Design review of a minibinder against BTB/POZ and MATH domain-containing protein 2

The target is BTB/POZ and MATH domain-containing protein 2 from Rhynchospora pubera.

Target sequence, possibly a single domain of the protein: MTSSSVTASAVDRNHIVVKGEKFRAHRCVLAAKSTVFNAELLGCMREKWTETITVDDIEAPVFKSMLYFIYSDTLPDFEQSSNNDGENKDLIFMAQHLLVAADRYDLERLKLMCEDLLYKNLDVCTVASTFVLAEQYSCKQLKAQCVRFTSSHEVLKMVAETDAFHIIMKNSPSMLKDI

Starting binder sequence: DDLLEYLKIIIKIAKAFSELDPELKKKLSKKISKLKKLIKIFESGKATEEDYEKLEDVVEDIVEIILDYMVKKAKQ

Modelled complex:
């Protein structure tokens, strides 16, 4: 009986506040899919888990996609504004952020789905940031693919023309001045 | 020829990055030297299959060094 409030709270829907936006989810579903949510929802004092859970370490759109996965085991469609194959930046940025969130909340299958999505959608403008994530989150196959993608003749020509490369070249003289 | 143009592009990129950081310059200088030697072999028309394998390895090493540098900067 003394733990009945924890058990009752575990089956009740909770308000989850993510960067000021409200979501509703079942505590037991979150805890069943994520060992991190399991530890956070069951490892705290009862007063802390009354009705509202705050998530401040990811953005609300990313949390929405993560929540969608938790309930459906699938990814939502990210291609809402792309009219161009070469400009799937929204897809790439969402997959990058979702990969980070999946790692943080121990959603291994979601992390692998994000790795695969990034693997299939490498782009000159984003390959460096994808490589950073692959290194940081131990995505060996994605890391190797970033190197292979960047090593091709056409991609190297495009890298030399990108805003990222021009920014590096622009900042080099000022960095050399400071040194 | 397409191969020589490719090699000149990767050297240009590697040199640009080597000017950003002394540690990066140290890592890339050895690889740039290897590329310059391979360019001479390829210009001579005497490149072997082993030389093509060395080329692929050196180019990927350079690309990985550059990408690793970007990881390092993102963490700082």
């Amino acid at each position: 009986m003394t733990s009945s409030s924890v058990t009752a709270s575990a089956v009740d829907r909770n308000h989850i506040v993510v960067k000021g936006e409200k979501f509703r989810a079942h505590r037991c579903v979150l805890a069943a899919k994520s060992t991190v949510f399991n530890a956070e929802l069951l490892g705290c004092m009862r007063e802390k888990w009354t009705e509202t859970i705050t998530v401040d370490d990811i953005e609300a759109p990313v949390f929405k996609s993560m929540l969608y996965f938790i309930y459906s085991d699938t990814l939502p469609d990210f291609e809402q504004s792309s009219n161009n194959d070469g400009e799937n930046k929204d897809l790439i940025f969402m997959a990058q952020h979702l990969l980070v969130a999946a790692d943080r909340y121990d959603l291994e299958r979601l992390k692998l789905m994000c790795e695969d999505l990034l693997y299939k959608n490498l782009d000159v403008c984003t390959v460096a940031s994808t490589f950073v994530l692959a290194e940081q989150y131990s995505c060996k196959q994605l890391k190797a693919q970033c190197v292979r993608f960047t090593s091709s003749h056409e991609v190297l020509k495009m890298v030399a023309e990108t805003d990222a490369f021009h920014i590096i070249m622009k900042n080099s003289p000022s960095m050399l001045k400071d040194i | 020829d397409d191969l020589l143009e490719y090699l000149k592009i990767i050297i240009k990129i590697a040199k640009a990055f080597s000017e950003l950081d002394p540690e990066l310059k140290k890592k890339l200088s050895k690889k740039i030297s290897k590329l310059k030697k391979l360019i001479k072999i390829f210009e001579s028309g005497k490149a072997t299959e082993e030389d093509y394998e060395k080329l692929e390895d050196v180019v990927e090493d350079i690309v990985e060094i550059i990408l690793d540098y970007m990881v390092k900067k993102a963490k700082q």

All structures here, and the binding effects judged from them, are computed rather than measured.

The first mutant makes L20E in the starting design, which serves as the template. Predicted verdict: loss. Binder Leu20, on helix 1, only grazes target Ile168, Ser172 and Met175, and with glutamate there the binder cannot be placed reliably. A charge may be unwelcome beside this mostly nonpolar patch. The template keeps its leucine.

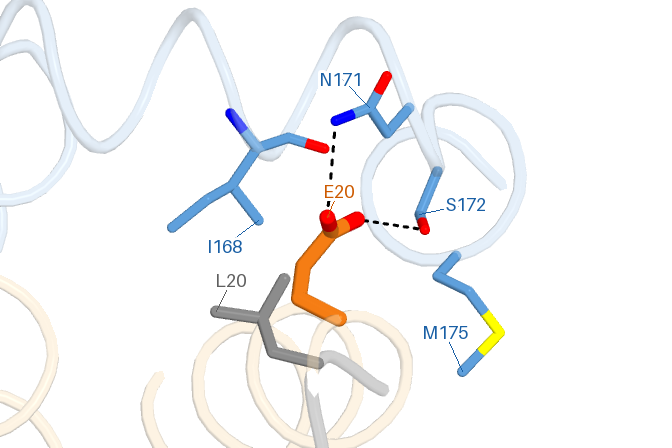
L20E beside target Ile168, Asn171, Ser172 and Met175, with the old side chain in gray, the new one in orange and target residues in blue. The close-ups each come from a single predicted structure, whose polar contacts are dashed; the discussion ignores those that don't recur across predictions.

In the computational screen, F17E+E64L is predicted to strengthen binding. On binder helix 3, Leu64 gives up the glutamate's salt bridge to target Lys143, keeps target Val147 and reaches target Phe131. On helix 1, Glu17 only brushes target Ala164 and Phe165, where Phe17 rested against Phe165. Binder Ile66 and Leu67 now meet that ring, though Leu67 leaves target Val147. Better nonpolar coverage by helix 3 is a plausible cause, but neither edit is tested alone. Both enter the template.

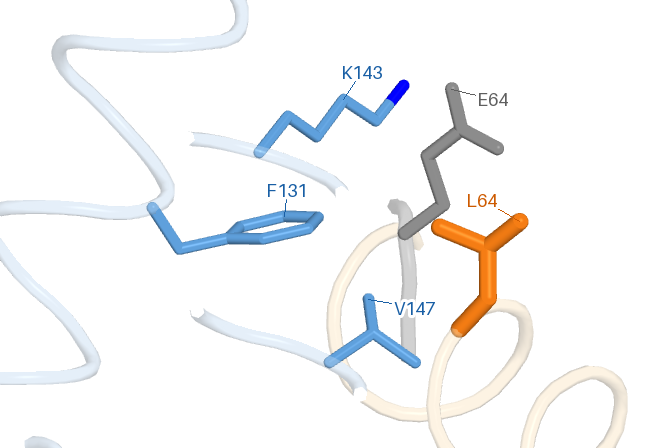
E64L with target Phe131, Lys143 and Val147.

Once I13F+L64V is made, the binder is expected to grip the target far more loosely than the template does. Binder Ile13 nestles among target Leu156, Val159, Ala160 and Phe165, while binder Leu64 lies against target Phe131 and Val147. The mutant has no trustworthy bound arrangement. Phenylalanine may crowd the first site, or valine may fall short at the second. Neither edit is kept.

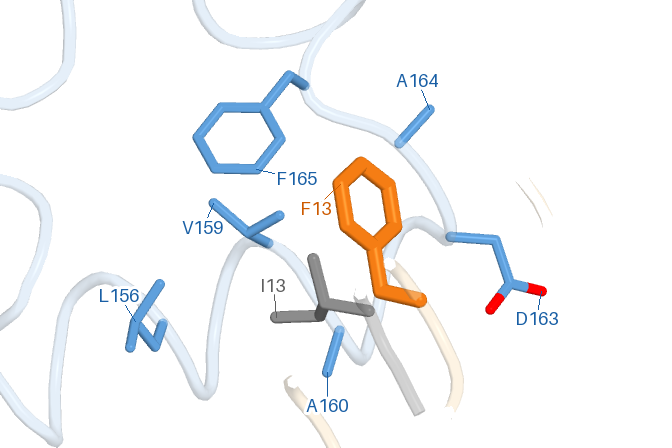
I13F, overlaid on the template's pose, among target Leu156, Val159, Ala160, Asp163, Ala164 and Phe165.

Against the target, I9E+L67D+V71L makes for a much worse predicted binder. In the template, binder Ile9 contacts target Leu156 and Lys157, binder Leu67 contacts target Phe131 and Phe165, and binder Val71 contacts target Phe131 and Val132. The mutant docks differently, with Asp67 against target Arg46 and no lasting partner for Glu9 or Leu71. Burying aspartate between aromatic rings would probably be costly, though the other edits may share the blame. The template stands.

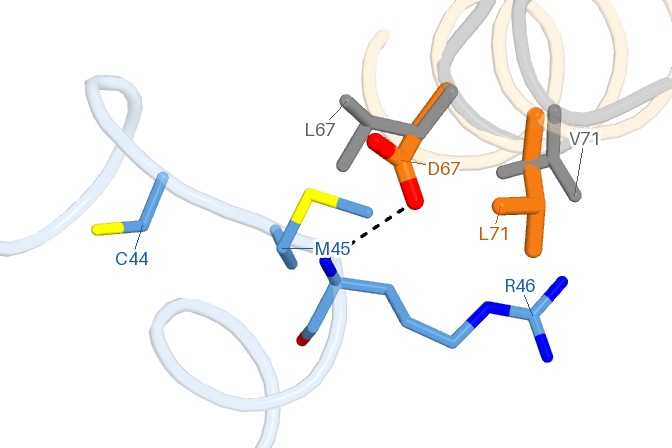
L67D and V71L near target Cys44, Met45 and Arg46, with the old binder overlaid on the new pose.

For I9Y+L67V, the computed verdict is a large loss. Binder Ile9 normally rests on target Leu156 and Lys157, and binder Leu67 spans target Phe131 and Phe165, but this mutant yields no dependable pose. Valine may be too short to span the rings, or tyrosine too bulky for its site. Both edits are dropped.

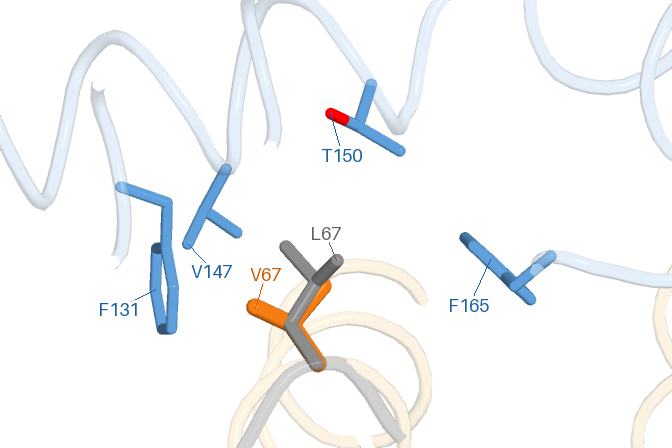
L67V, overlaid on the template's pose, with target Phe131, Val147, Thr150 and Phe165.

The screen predicts that A16K strengthens binding. Binder Ala16 has no consistent target contact in the template, whereas the longer lysine forms a salt bridge with target Asp163. That pairing appears to outweigh a drawback, since binder Glu17 now also sits near Asp163 and shares its negative charge. Lys16 joins the template.

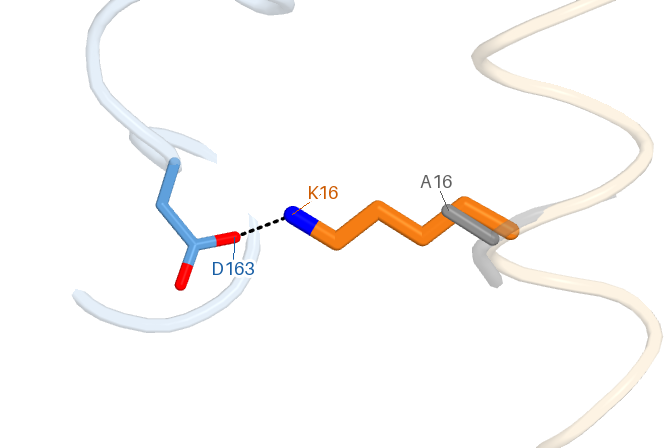
A16K with target Asp163.

With I10A+A74M in place, the binder is expected to hold the target more tightly than the template does. Binder Ala10 only skims target Leu156, which the isoleucine leaned on. Near the end of helix 3, Ala74 hardly reached target Met169, while Met74 settles against target Val132. The added nonpolar reach may help, as may the room freed at position 10, and this mutant cannot separate the two. Both edits are carried forward.

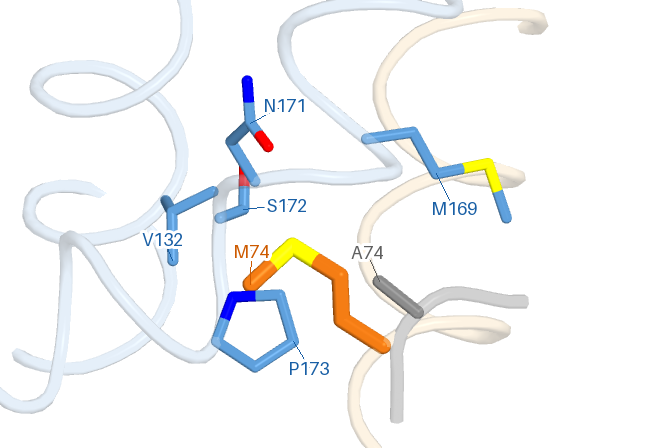
A74M with target Val132, Met169, Asn171, Ser172 and Pro173.

I9D+E60M makes for a far worse binder in the predictions. The template sets Ile9 against target Leu156 and Lys157, and Glu60 against target Val147. The mutant cannot be positioned with confidence, so its contacts do not reveal which edit does the damage. The template is unchanged.

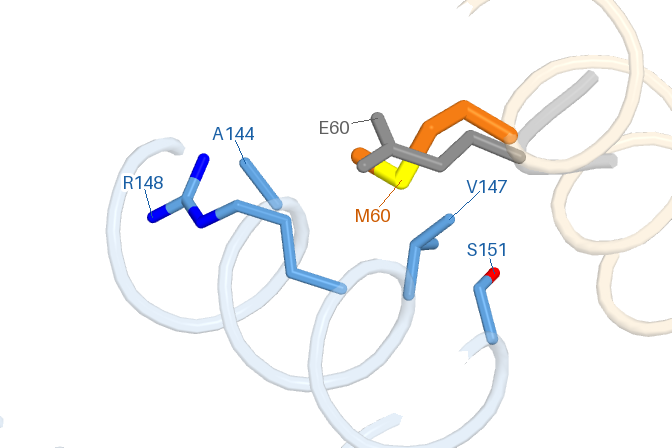
E60M, overlaid on the template's pose, with target Ala144, Val147, Arg148 and Ser151.

Next is I9D+K73L. Predicted verdict: roughly neutral. Binder Asp9 contacts target Ala160 in place of Leu156 and Lys157, and binder Leu73 loses the lysine's faint touch on target Met169. New contacts from binder Lys12 to target Ala160 and from binder Val59 to target Leu156 may compensate. Neither edit is adopted.

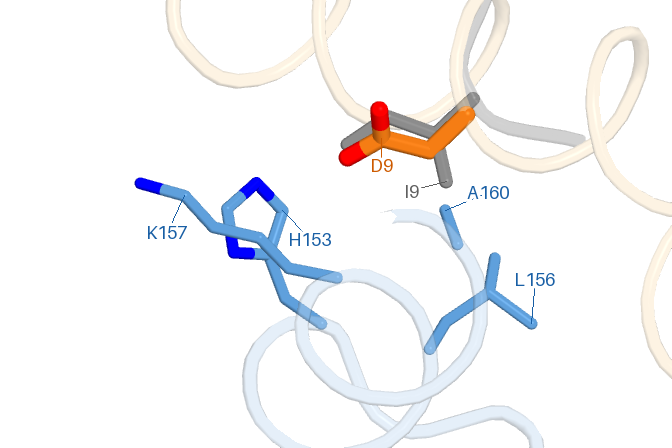
I9D, from I9D+K73L, with target His153, Leu156, Lys157 and Ala160.

In the screen, I9D alone is predicted to leave binding about the same. Binder Asp9 again moves to target Ala160, and binder Lys12 hydrogen bonds to that residue's backbone, perhaps offsetting the lost isoleucine contacts. Since this template tolerates the aspartate, the earlier loss with I9D+E60M points to E60M, by itself or in combination. The template retains Ile9.

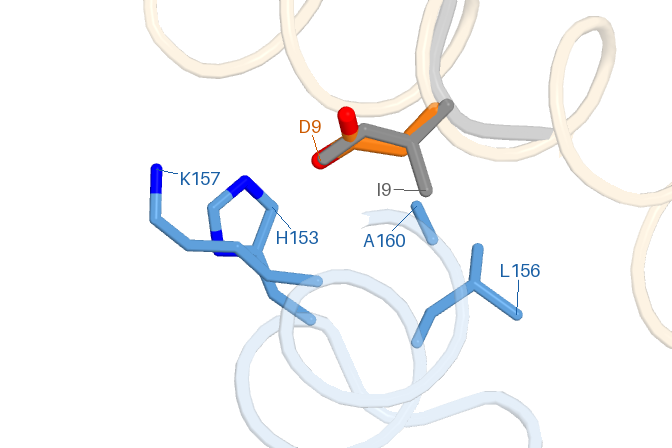
I9D alone, with target His153, Leu156, Lys157 and Ala160.

Once D1S+I13V+M70I is made, the modelled grip is tighter than the template's. Binder position 1 has no stable target contact before or after. Binder Val13 keeps target Leu156, Val159 and Ala160 but releases Phe165, and binder Ile70 meets target Phe165 and Met169 as the methionine did. Elsewhere, binder Lys16 trades its salt bridge for hydrogen bonds to the backbone of target Val159 and Ala160, binder Lys12 gains target Ala160, and binder Leu64 loses target Val147. A smaller residue 13 may let helix 1 seat more favorably, but no single edit can be credited. All three enter the template.

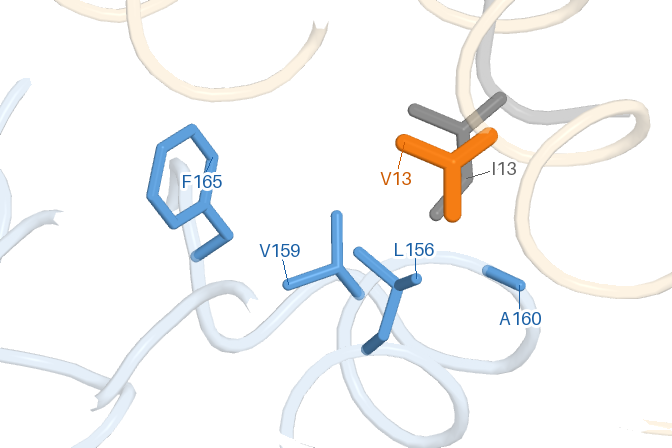
I13V with target Leu156, Val159, Ala160 and Phe165.

Against the target, K16L is predicted to make a far worse binder. The template's Lys16 hydrogen bonds to the backbone of target Val159, Ala160 and Thr162, at the end of a helix, where exposed carbonyls suit a positive amine. Leucine cannot make these bonds. The pose shifts, Leu16 lands on target Met175, binder Glu17 loses its hydrogen bond to target His166, and binder Leu67 loses a contact it had regained with target Val147. The lysine seems to fix the position of helix 1, and it stays.

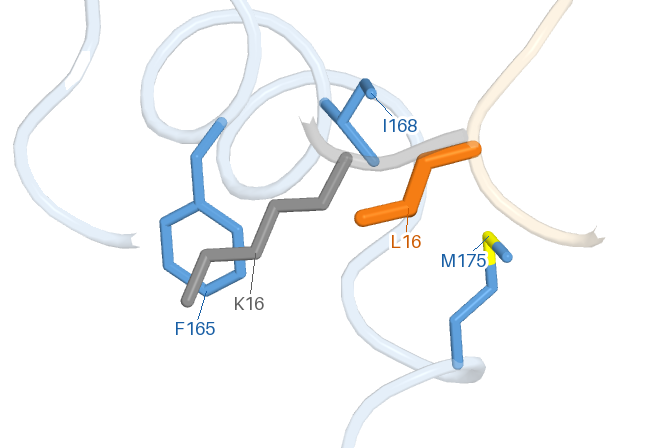
K16L near target Phe165, Ile168 and Met175, with the old binder overlaid on the new pose.

For E5L, the computed verdict is a large loss. Binder Glu5 only grazes target His153 and Lys157, and Leu5 finds no regular partner. Farther away, binder Lys16 loses its hydrogen bond to target Ala160, while binder Glu17 and Leu67 lose their packing against target His166 and Val147, respectively. Glutamate may offer a loose attraction to target Lys157, but the local contacts do not explain so large an effect. The edit is discarded.

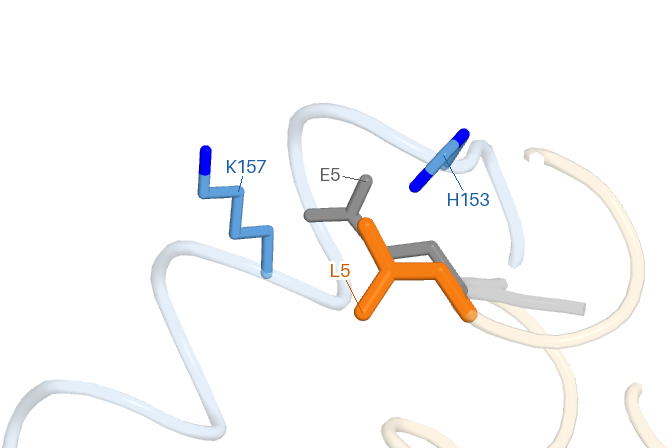
E5L with target His153 and Lys157.

The screen predicts that K16R+V63I weakens binding greatly. Binder Arg16 still bonds to the backbone of target Val159 and Ala160 but misses Thr162. Binder Ile63 touches target Val147, Thr150 and Ser151, as the valine did. However, binder Lys12, Val13 and Leu67 lose target Ala160, Leu156 and Val147, respectively, and binder Asp68 approaches the like charge of target Glu135. New contacts from binder Glu17 to target Phe165 and from binder Leu64 to target Val147 apparently do not compensate. Either larger side chain could be nudging the helices out of place, and neither is kept.

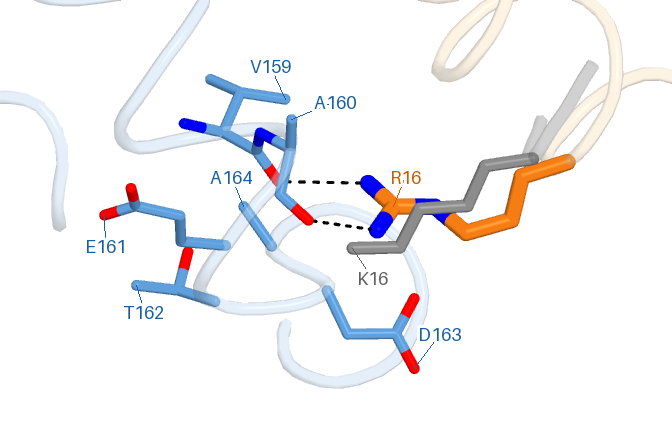
K16R with target Val159, Ala160, Glu161, Thr162, Asp163 and Ala164.

After I9D+K16R+D61K, the binder is expected to hold the target more loosely than the template does. Binder Asp9 again swaps target Leu156 and Lys157 for Ala160, and binder position 61 makes no lasting contact either way. Arg16 preserves the lysine's backbone bonds but not its packing against target Ala160. Binder Leu20 gains target His166 and binder Leu64 gains target Val147, yet binder Val13 and Leu67 again lose target Leu156 and Val147. Both arginine mutants share those losses, which casts suspicion on K16R without isolating it. The template stands.

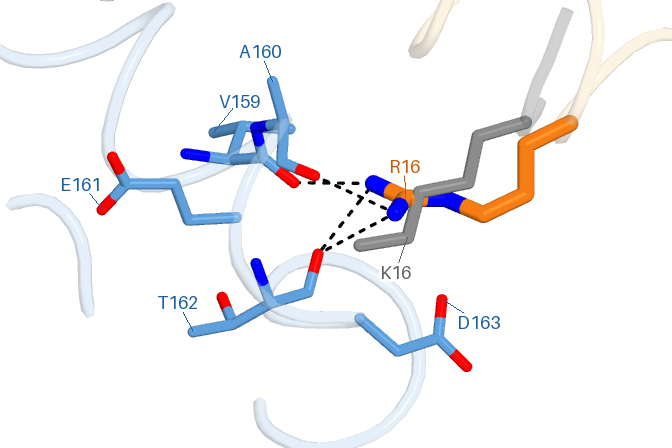
K16R with target Val159, Ala160, Glu161, Thr162 and Asp163.

A10V+E17Q+V59L makes for a much worse predicted binder. In the template, Ala10 skims target Leu156, Glu17 hydrogen bonds to target His166, and Val59 rests on target Ser151. No reliable pose emerges for the mutant. Extra bulk at binder position 10 or 59 could be responsible, as could the missing charge at 17. None of the edits is retained.

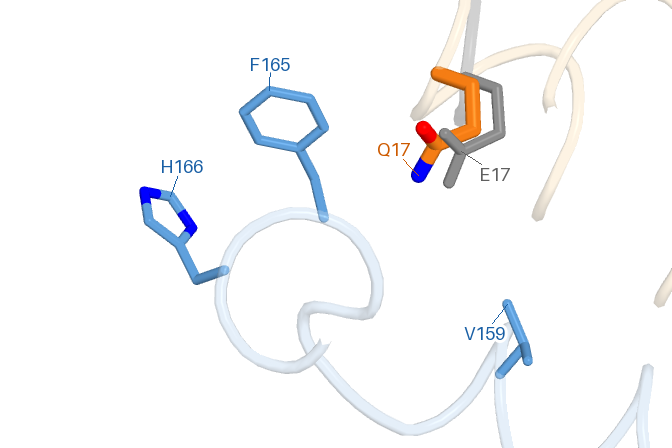
E17Q, overlaid on the template's pose, with target Val159, Phe165 and His166.

Next is A10Y+V71K. Predicted verdict: large loss. Tyrosine puts a big ring where binder Ala10 lies close to target Leu156. Lysine replaces binder Val71, which sits against target Phe131, Val132 and Glu135. The mutant has no convincing placement, so crowding at 10 and a poorly accommodated charge at 71 are only possible explanations. Both edits are dropped.

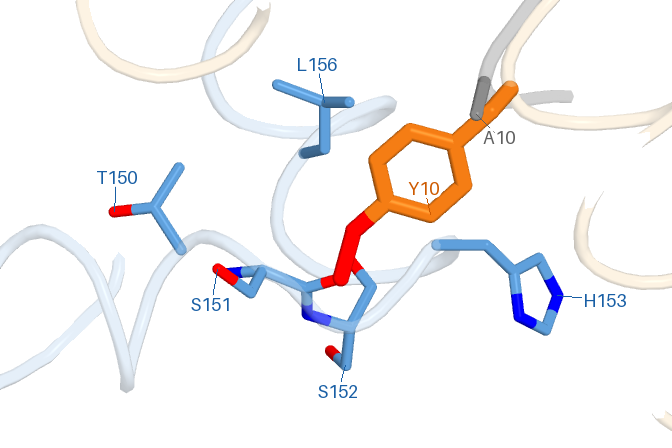
A10Y, overlaid on the template's pose, with target Thr150, Ser151, Ser152, His153 and Leu156.

The best design overall carries D1S+I10A+I13V+A16K+F17E+E64L+M70I+A74M. It is predicted to bind far better than the starting design, and its interface is modelled with confidence.

Final binder sequence: SDLLEYLKIAIKVAKKESELDPELKKKLSKKISKLKKLIKIFESGKATEEDYEKLEDVVEDIVLIILDYIVKKMKQ

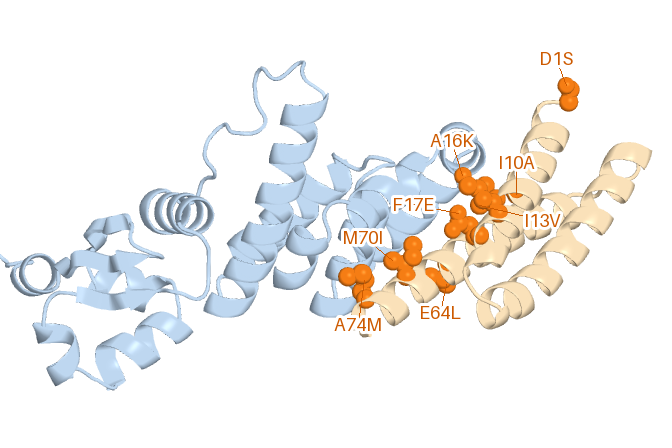
The whole final complex, with the target in pale blue, the binder in pale orange and side chains that differ from the start as orange spheres.

The predictions favor a binder whose helix 3 offers a broad nonpolar face. Binder Leu64, Leu67 and Val71 gather around target Phe131, and binder Ile66, Leu67 and Ile70 around target Phe165. At one end, binder Met74 reaches target Met169 and Leu176 in the final model. At the other, binder Val59, Glu60 and Val63 cover the patch formed by target Val147, Thr150 and Ser151.

On helix 1, they favor compact side chains at 10 and 13, facing the region around target Leu156, with polar anchors on either side. Binder Tyr6, never edited, bonds to the backbone of target Ser151, and binder Glu17 bonds to target His166. Binder Lys16, which engages the target backbone at Val159, Ala160 and Thr162, has the clearest support from single edits. Binder position 9 accepts isoleucine or aspartate, at least in the template where that edit is isolated.

The predictions argue directly against leucine at binder position 5 or 16 and glutamate at 20, so even residues at the rim deserve care. Less certainly, because the evidence comes from combined edits, they disfavor charge at binder positions 67 and 71, shortening Leu64 or Leu67, methionine at 60, arginine at 16, and added bulk at 9, 10, 13, 59 or 63.